Side-chain replacements in a minibinder against a Gemmatimonas methyltransferase-domain protein

The target was a methylated-DNA-[protein]-cysteine S-methyltransferase DNA binding domain-containing protein from Gemmatimonas, or possibly one domain of it: MTTMMPVARETLVGNALALKANYTRMHNDILRVVRAIPAGRVTTVDAISQYLGVPAHHVSFLLARRFACGDGPAPWYRVLAHRGALGRPLFDADGRSQAECLAAEGVVVGFRGRIVDYAAHYVAPGALGMGFPSVVR

The starting design was a minibinder of 79 residues: MDEVIERLLEAARNPEKRRELAEELIRVLEEYDLPYGEELFSPDENVMKVAMIMIILKREDPNIPYDELVYIASGPLLN

Backbone model:
Amino acid sequence: MTTMMPVARETLVGNALALKANYTRMHNDILRVVRAIPAGRVTTVDAISQYLGVPAHHVSFLLARRFACGDGPAPWYRVLAHRGALGRPLFDADGRSQAECLAAEGVVVGFRGRIVDYAAHYVAPGALGMGFPSVVR
Amino acid sequence: MDEVIERLLEAARNPEKRRELAEELIRVLEEYDLPYGEELFSPDENVMKVAMIMIILKREDPNIPYDELVYIASGPLLN
């Protein structure tokens, strides 16, 4: 029997705005992690996803979009699609590849996109000096 | 809220009307300069919902890049 309550008056509008707000929040959190990656260091999509508790596909979407657009000064090229390796080729707005951007910082990309001496370059997001401005560790 | 959005929301509540209103949905997408695919010719509930979310977000932020708009609007289907 369908004596259920009437559908809540909250509309598709409210849901749409919440989706956008959530996307914006996740984007800002991911960007904060990316900005904290030091030159010469790298992390991964999965590591960021696990650290922030956001779906990996959000991180992947932003990586691809931001690299392709060349937006802002954030070092998106320091984020790897795979552990120890680049994924599909990514190029910035000037046509420089992700590998070229990394090489300029001493991170050598070798055979099949693998990072030479990856363990020496890897940094976990939890080890970055991130926090809100009032928290320094 | 736009009267167009209210008409679409009413139609979405009534499954019998979804196919009959697909042409109206396409006209609204065109009004907001939003591309659409073949799935709108026989839309299921999810396709209609995504399209309506895109229309709402485009009205809220007319400068939103299309790839970002699609990604946000498709979020419930990707989670």

The site was largely helical. Target Leu12, Val13, Ala16, Leu17 and Leu19 formed a nonpolar strip, which met the binder's third helix. Target Tyr23, His57, His58 and Phe61 formed an aromatic cluster around Tyr71 of the binder's fourth helix, while target Lys20 and Arg65 paired with acidic binder residues.

All structures and binding effects described here were predicted by computation, and none was measured in a laboratory. Each mutant was made from, and compared with, the best design so far, called the template. Replacements were always in the binder.

1. I5Q/K49G/I72L scored far below the starting design. Binder Ile72, in helix 4, had rested against target Leu19, Lys20 and Tyr23, whereas the other two positions had no regular partner on the target. The mutant could not be placed reliably. Leucine's different branching may have fitted poorly, or glycine may have loosened helix 3.

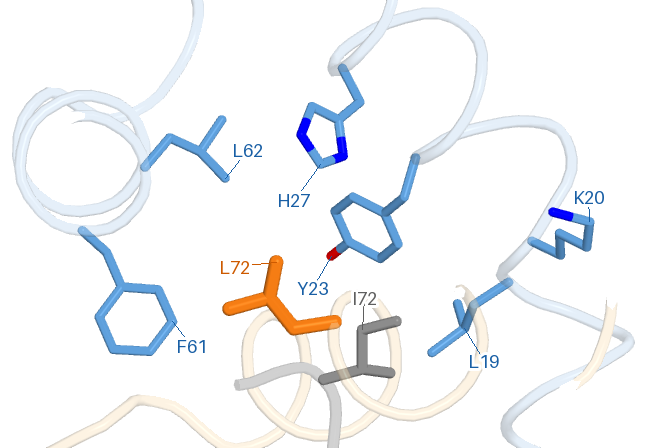
I72L is shown near target Leu19, Lys20, Tyr23 and Phe61, with the old side chain gray, the new one orange and the target's residues blue. Throughout, dashed lines are the polar contacts of just the one model drawn; the description keeps to bonds found in a majority of the models.

2. A12V/K49L was strongly favored by the calculation and became the template. Binder position 12, in helix 1, made no lasting target contact before or after, and the new Leu49, in helix 3, only grazed target Leu12. The binder shifted, however: its Leu9 left target Leu12, and its Tyr32 settled against target Phe61, Ala64 and Arg65. Removing a charge beside the nonpolar strip may have encouraged this arrangement, but neither replacement was tested alone, and their own contacts did not explain so large a gain.

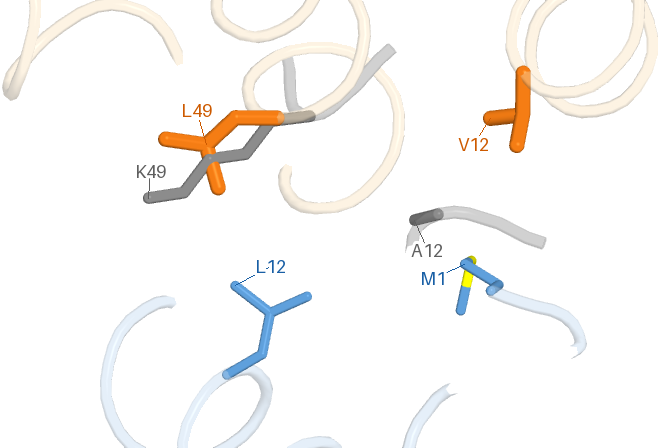
K49L and A12V are shown with target Met1 and Leu12.

3. L34E/L78Q was heavily disfavored. Both leucines lay in binder loops, Leu34 against target Phe61 and Leu78 against target His57. No dependable model of the complex emerged. Polar side chains are costly to remove from water, so they were probably poorer covers for these rings.

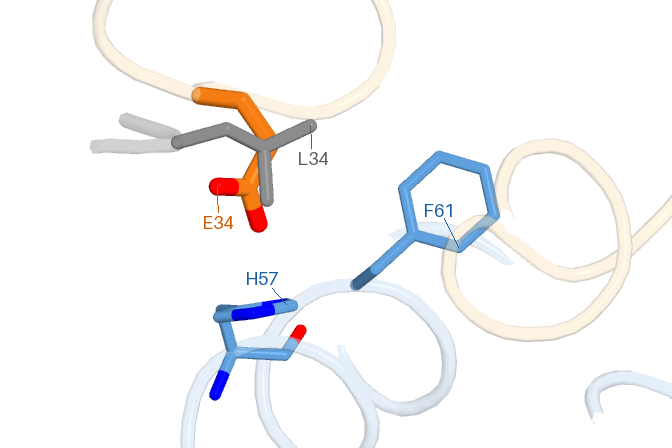
L34E is overlaid on the template's pose beside target His57 and Phe61.

4. D33L/I56L/L78V scored far below the template. Binder Asp33, in a loop, had formed a salt bridge with target Arg88; Ile56, in helix 3, had fitted against target Leu12, Val13 and Ala16; and Leu78 had met target His57. The mutant's position was uncertain. Leucine could not have kept the salt bridge, and the other replacements, though chemically mild, may have spoiled the fit through shape.

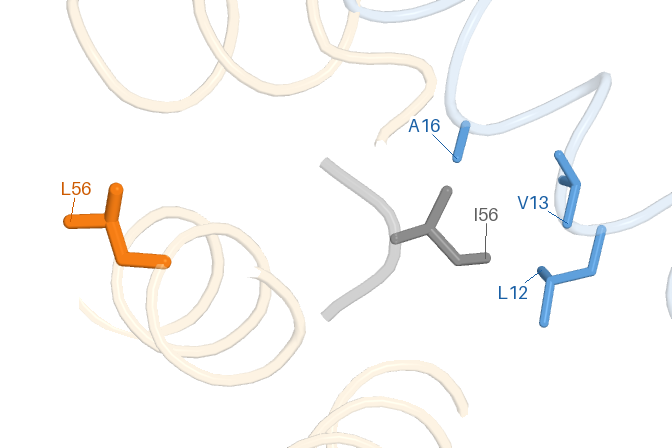
I56L is overlaid on the template's pose beside target Leu12, Val13 and Ala16.

5. The calculation strongly disfavored D33Q/I72Y. Glutamine removed the charge that had paired with target Arg88, and tyrosine put a large ring where isoleucine had lain among target Leu19, Lys20 and Tyr23. Crowding was a plausible cause, but there was no trustworthy pose in which to check it.

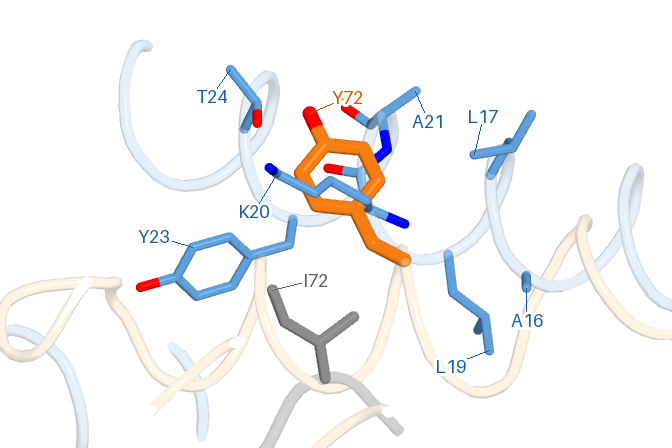
I72Y is superimposed on the template's pose near target Ala16, Leu19, Lys20 and Tyr23.

6. E30R/D33Y/Y71M scored far below the template. Binder Tyr71 had touched all of the target's aromatic cluster and hydrogen-bonded to its His57 and His58, including the His58 backbone. Methionine, with neither ring nor hydroxyl, kept only the contact with target Phe61. Binder Tyr33 did not replace the bridge to target Arg88, and position 30, in helix 2, stayed out of steady contact. The pose shifted, and binder Pro35 left target His57. The loss of Tyr71 seemed the likeliest cause, although it was not isolated.

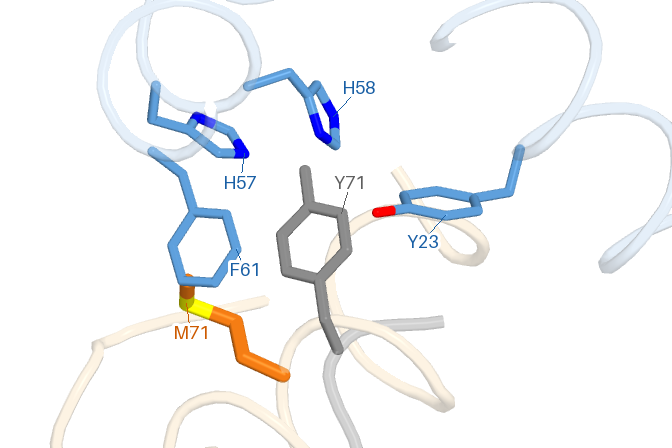
Y71M is shown among target Tyr23, His57, His58 and Phe61.

7. D33W/L34N was disfavored by a wide margin. The tryptophan leaned on target His57, but the bridge to target Arg88 was gone, binder Asn34 failed to hold target Phe61, and binder Pro35 came away from target His57. The new ring apparently could not make up for what the original loop had supplied.

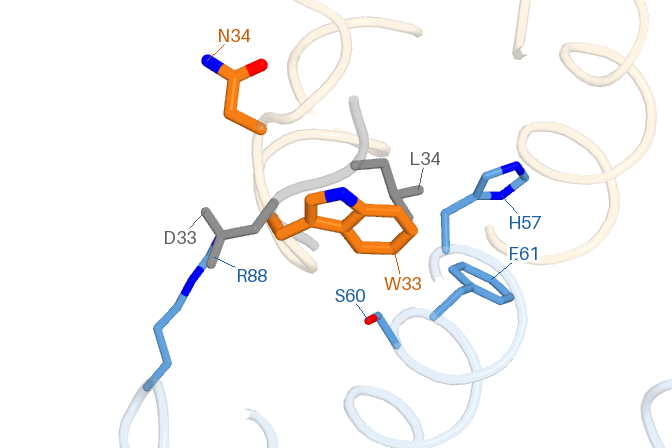
D33W and L34N are shown with target His57, Ser60, Phe61 and Arg88.

8. I56V/L57A scored far below the template. These neighbors in binder helix 3 had together covered target Leu12, Val13, Ala16 and Lys20. Both replacements stayed nonpolar but removed carbon, and the calculation found no convincing placement. The shorter side chains may have left gaps, especially opposite a residue as small as target Ala16.

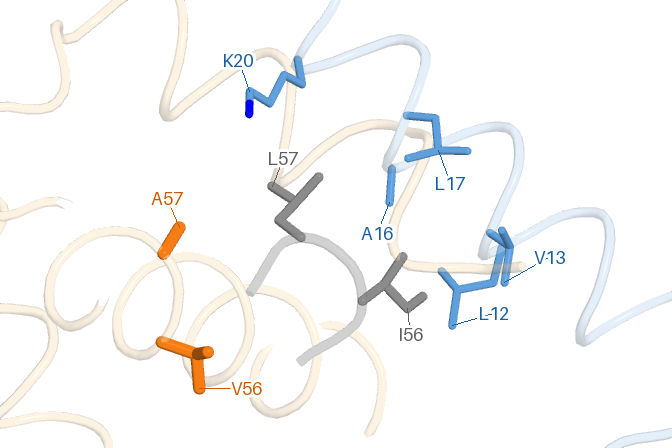
I56V and L57A are overlaid on the template's pose near target Leu12, Val13, Ala16 and Lys20.

9. Y32K/L34K/L78R was strongly disfavored by the calculation. Binder Tyr32, in helix 2, had lain across target Phe61, Ala64 and Arg65, while the two loop leucines had covered target Phe61 and His57. The mutant's pose remained unresolved. Three new positive charges probably suited this surface poorly, since it offered rings to cover and already carried arginines.

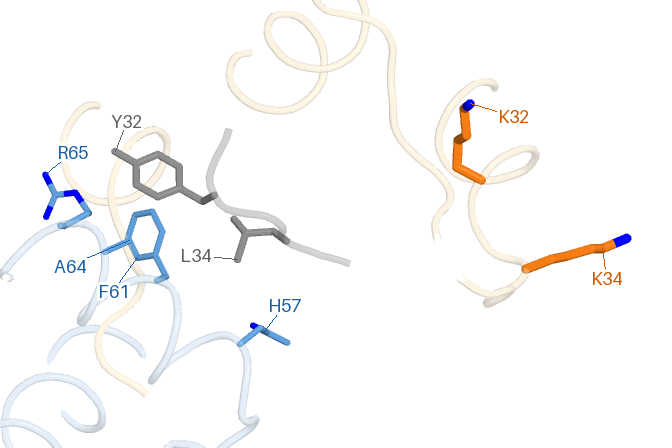
Y32K and L34K are superimposed on the template's pose near target His57, Phe61, Ala64 and Arg65.

10. I56K/I72V/N79H scored far below the template. Binder Lys56 kept target Ala16 but lost target Leu12 and Val13. Binder Val72 retained the isoleucine's partners, and the terminal His79, like the asparagine, only brushed target His57. Elsewhere, binder Tyr71 lost its bond to the target His58 backbone, and binder Leu78 left target His57. New contacts from binder Ile53 to target Leu12 and binder Glu68 to target Lys20 did not compensate. A charge on the nonpolar strip was the most plausible fault.

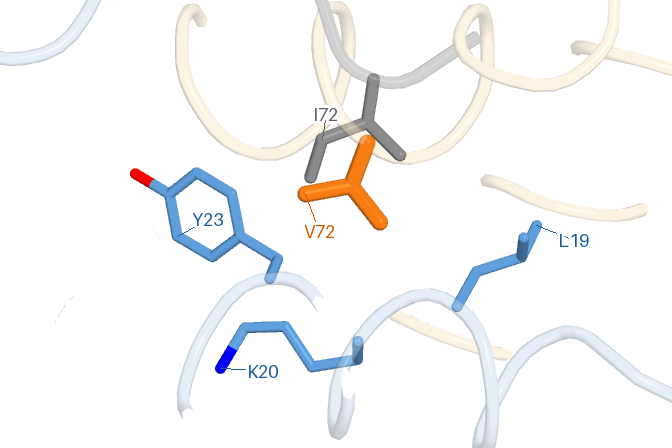
I72V is shown beside target Leu19, Lys20 and Tyr23.

11. The calculation heavily disfavored V12S/D61N/Y71W. Binder Val12 had lain outside the interface, the loop residue Asp61 had paired with target Lys20, and Tyr71 had occupied the aromatic cluster. No reliable complex was obtained. Tryptophan, though aromatic, was bulkier and lacked the hydroxyl, while asparagine gave up the charge; either could have mattered.

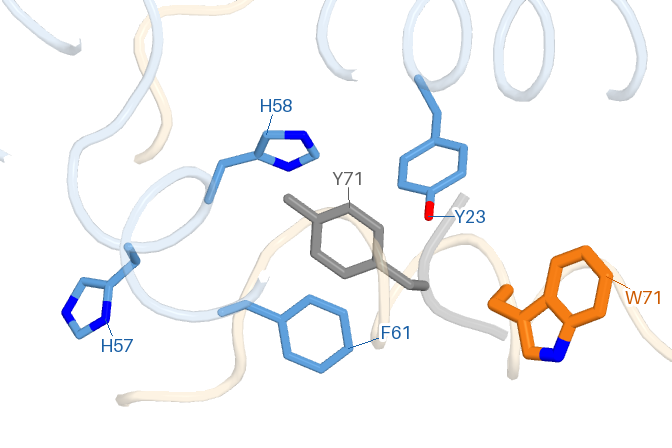
Y71W is shown among target Tyr23, His57, His58 and Phe61.

12. E31R/P43S/M52A scored above the template and replaced it, carrying A12V/K49L along. Binder Glu31, in helix 2, had scarcely reached target Arg88, whereas Arg31 made a backbone hydrogen bond to it. Loop position 43 remained out of contact. In helix 3, Ala52 gave up most of the methionine's contact with target Leu12, which binder Ile53 now reached. Binder Ile64 also met target Lys20, while binder Asp67 lost its salt bridge to target Arg65. The smaller residue at 52 may have let the helix seat better, but the gain belonged to the three replacements together.

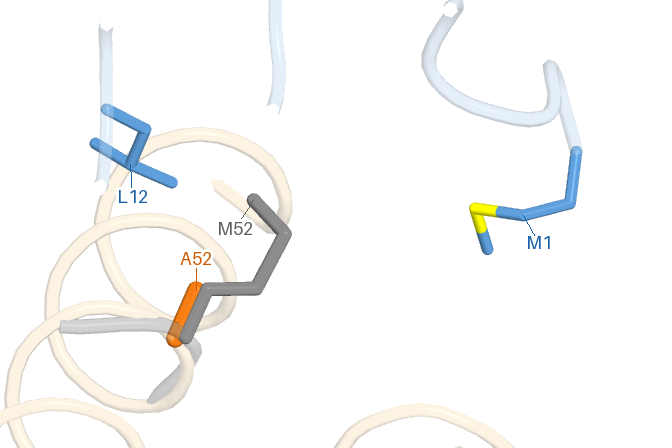
M52A is shown with target Met1 and Leu12.

13. I64D/N79P scored far below the new template. Binder Ile64, in a loop, had rested on target Lys20, and Asn79 had only skimmed target His57. Aspartate might have been expected to pair with the lysine, yet the mutant had no well-defined pose. Nonpolar contact with the lysine's carbon chain may have been more useful here, though the proline could also have contributed.

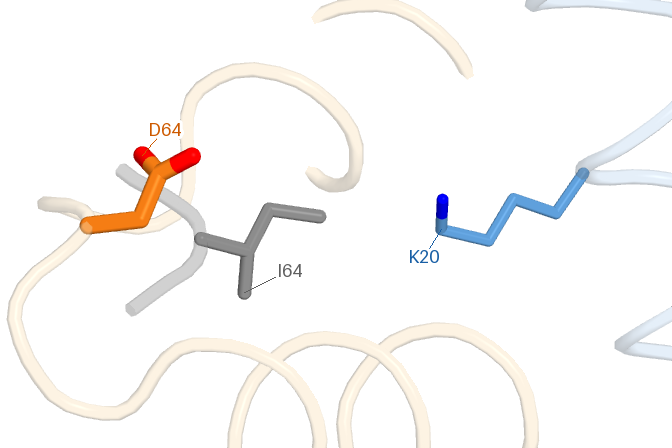
I64D is shown beside target Lys20.

14. E60S/I64K/L78V was strongly disfavored. Binder Glu60, in helix 3, had both touched target Leu17 and formed a salt bridge with target Lys20; serine offered only a hydrogen bond to that lysine. Binder Lys64 and Val78 lost contact with the target. The bridges from binder Asp61 to target Lys20 and binder Glu68 to target Arg66 also vanished, as did binder Asp67's contact with target Arg65. Although binder Leu57 now reached target Lys20, removing an acid and adding a base probably made that lysine's surroundings less welcoming.

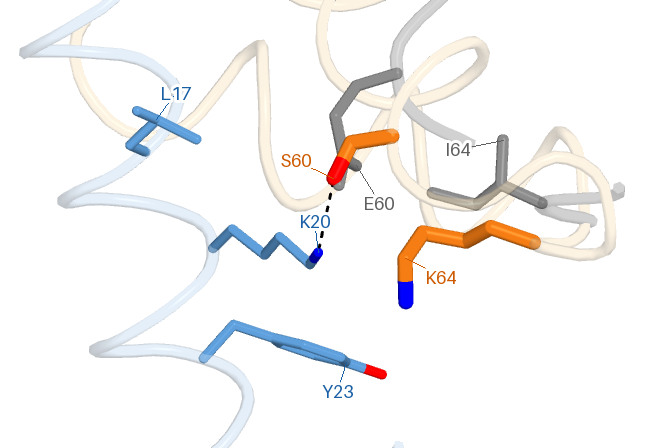
E60S and I64K are shown with target Leu17, Lys20 and Tyr23.

15. V12N/E68Y/P76I scored below the template. Binder Glu68, in helix 4, had hydrogen-bonded to target Tyr23 and paired with target Arg65 and Arg66. Tyrosine instead bonded to target His27 and lay against target Phe61 and Arg65. Binder Ile76 kept the proline's contact with target Leu19, and Asn12 stayed clear of the target. Among other adjustments, binder Asp67 regained its bridge to target Arg65, while binder Pro35, Ile53 and Ile64 each lost a partner. The new contacts seemed only a partial substitute for the glutamate's network.

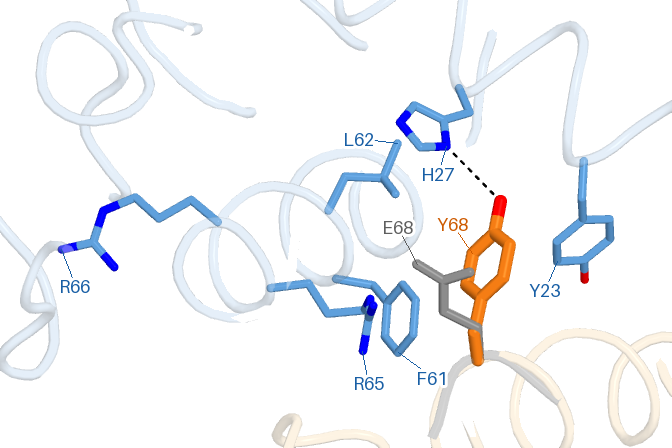
E68Y is shown near target Tyr23, His27, Phe61, Arg65 and Arg66.

16. E60Y/Y71N was heavily disfavored by the calculation. It removed an acidic partner of target Lys20 along with the ring that had filled the aromatic cluster, and the binder could not be positioned with any certainty. Asparagine can form hydrogen bonds, but it was probably too short to reproduce the tyrosine's bonds and packing.

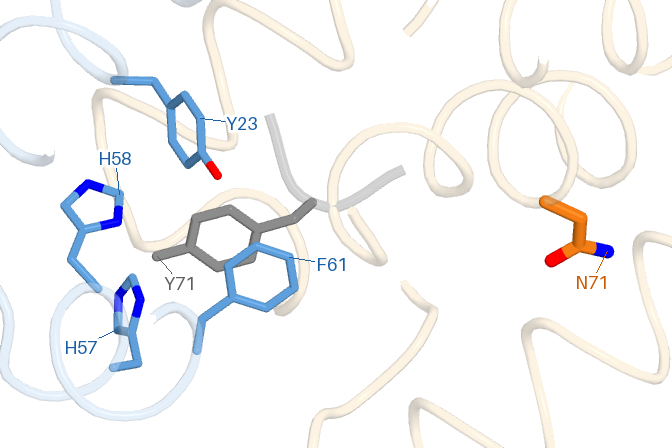
Y71N is overlaid on the template's pose among target Tyr23, His57, His58 and Phe61.

17. E30K/I56T scored below the template. Binder position 30 lost only a glancing contact with target Arg88. Binder Thr56 still met target Val13 and Ala16, but both it and binder Ile53 lost target Leu12. Threonine branches like isoleucine but is shorter and more polar, so poorer coverage of the strip was a likely cause, though the charge reversal near target Arg88 could not be excluded.

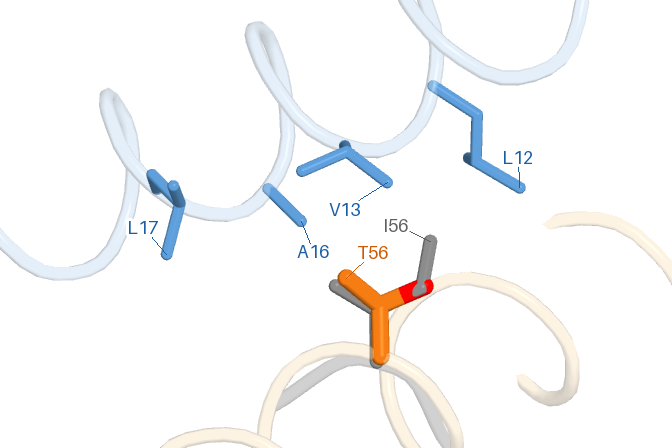
I56T is shown beside target Leu12, Val13, Ala16 and Leu17.

18. The calculation strongly disfavored L49K/L57A/E68K. Binder Lys49 lost the light touch on target Leu12, and Ala57 no longer reached target Ala16. Binder Lys68 only grazed target Phe61 and Cys69, giving up the bonds to target Tyr23, Arg65 and Arg66. Binder Ile64 left target Lys20, although binder Asp67 again paired with target Arg65. Repulsion from the arginines probably compounded the thinner packing along helix 3.

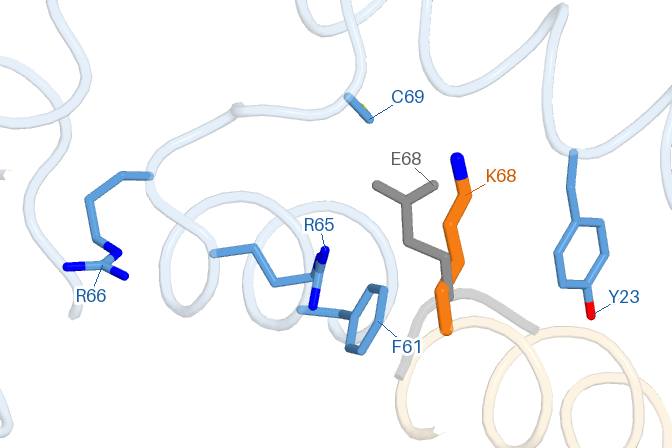
E68K is shown near target Tyr23, Phe61, Arg65, Arg66 and Cys69.

The best design overall was mutant 12, which carried A12V/E31R/P43S/K49L/M52A, scored far above the start and had a confidently predicted interface: MDEVIERLLEAVRNPEKRRELAEELIRVLERYDLPYGEELFSSDENVMLVAAIMIILKREDPNIPYDELVYIASGPLLN

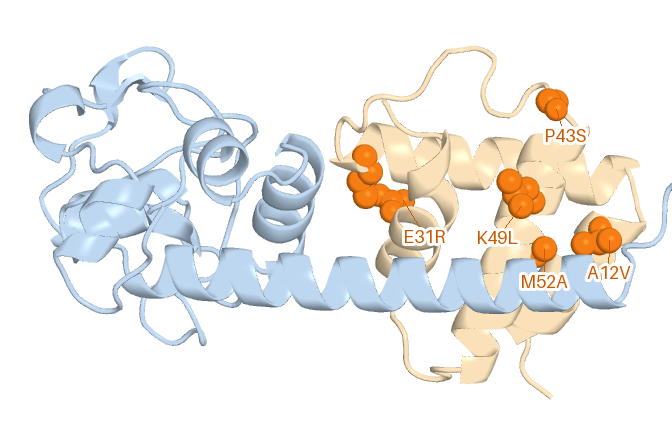
The whole final complex is shown with the target pale blue, the binder pale orange and the side chains that differ from the start as orange spheres.

Because replacements always came in groups, the preferences at single positions were inferences. Along the target's nonpolar strip, the predictions favored full-sized aliphatic side chains at binder Ile53, Ile56, Leu57 and Ile72. At the aromatic cluster they favored binder Tyr71, which combined packing with hydrogen bonding, flanked by Tyr32, Leu34, Pro35 and Leu78. The target's basic residues called for acids: binder Glu60 and Asp61 for Lys20, binder Glu68 for Arg65 and Arg66, and binder Asp33 for Arg88. Binder Ile64 added nonpolar contact with target Lys20.

Mutants were disfavored when they shortened or charged these packing residues, replaced Tyr71, or neutralized or reversed these acids. The predictions favored keeping that center intact and adjusting its margins, as with leucine at binder position 49 and alanine at 52, where the gains came with new contacts made largely by unchanged residues.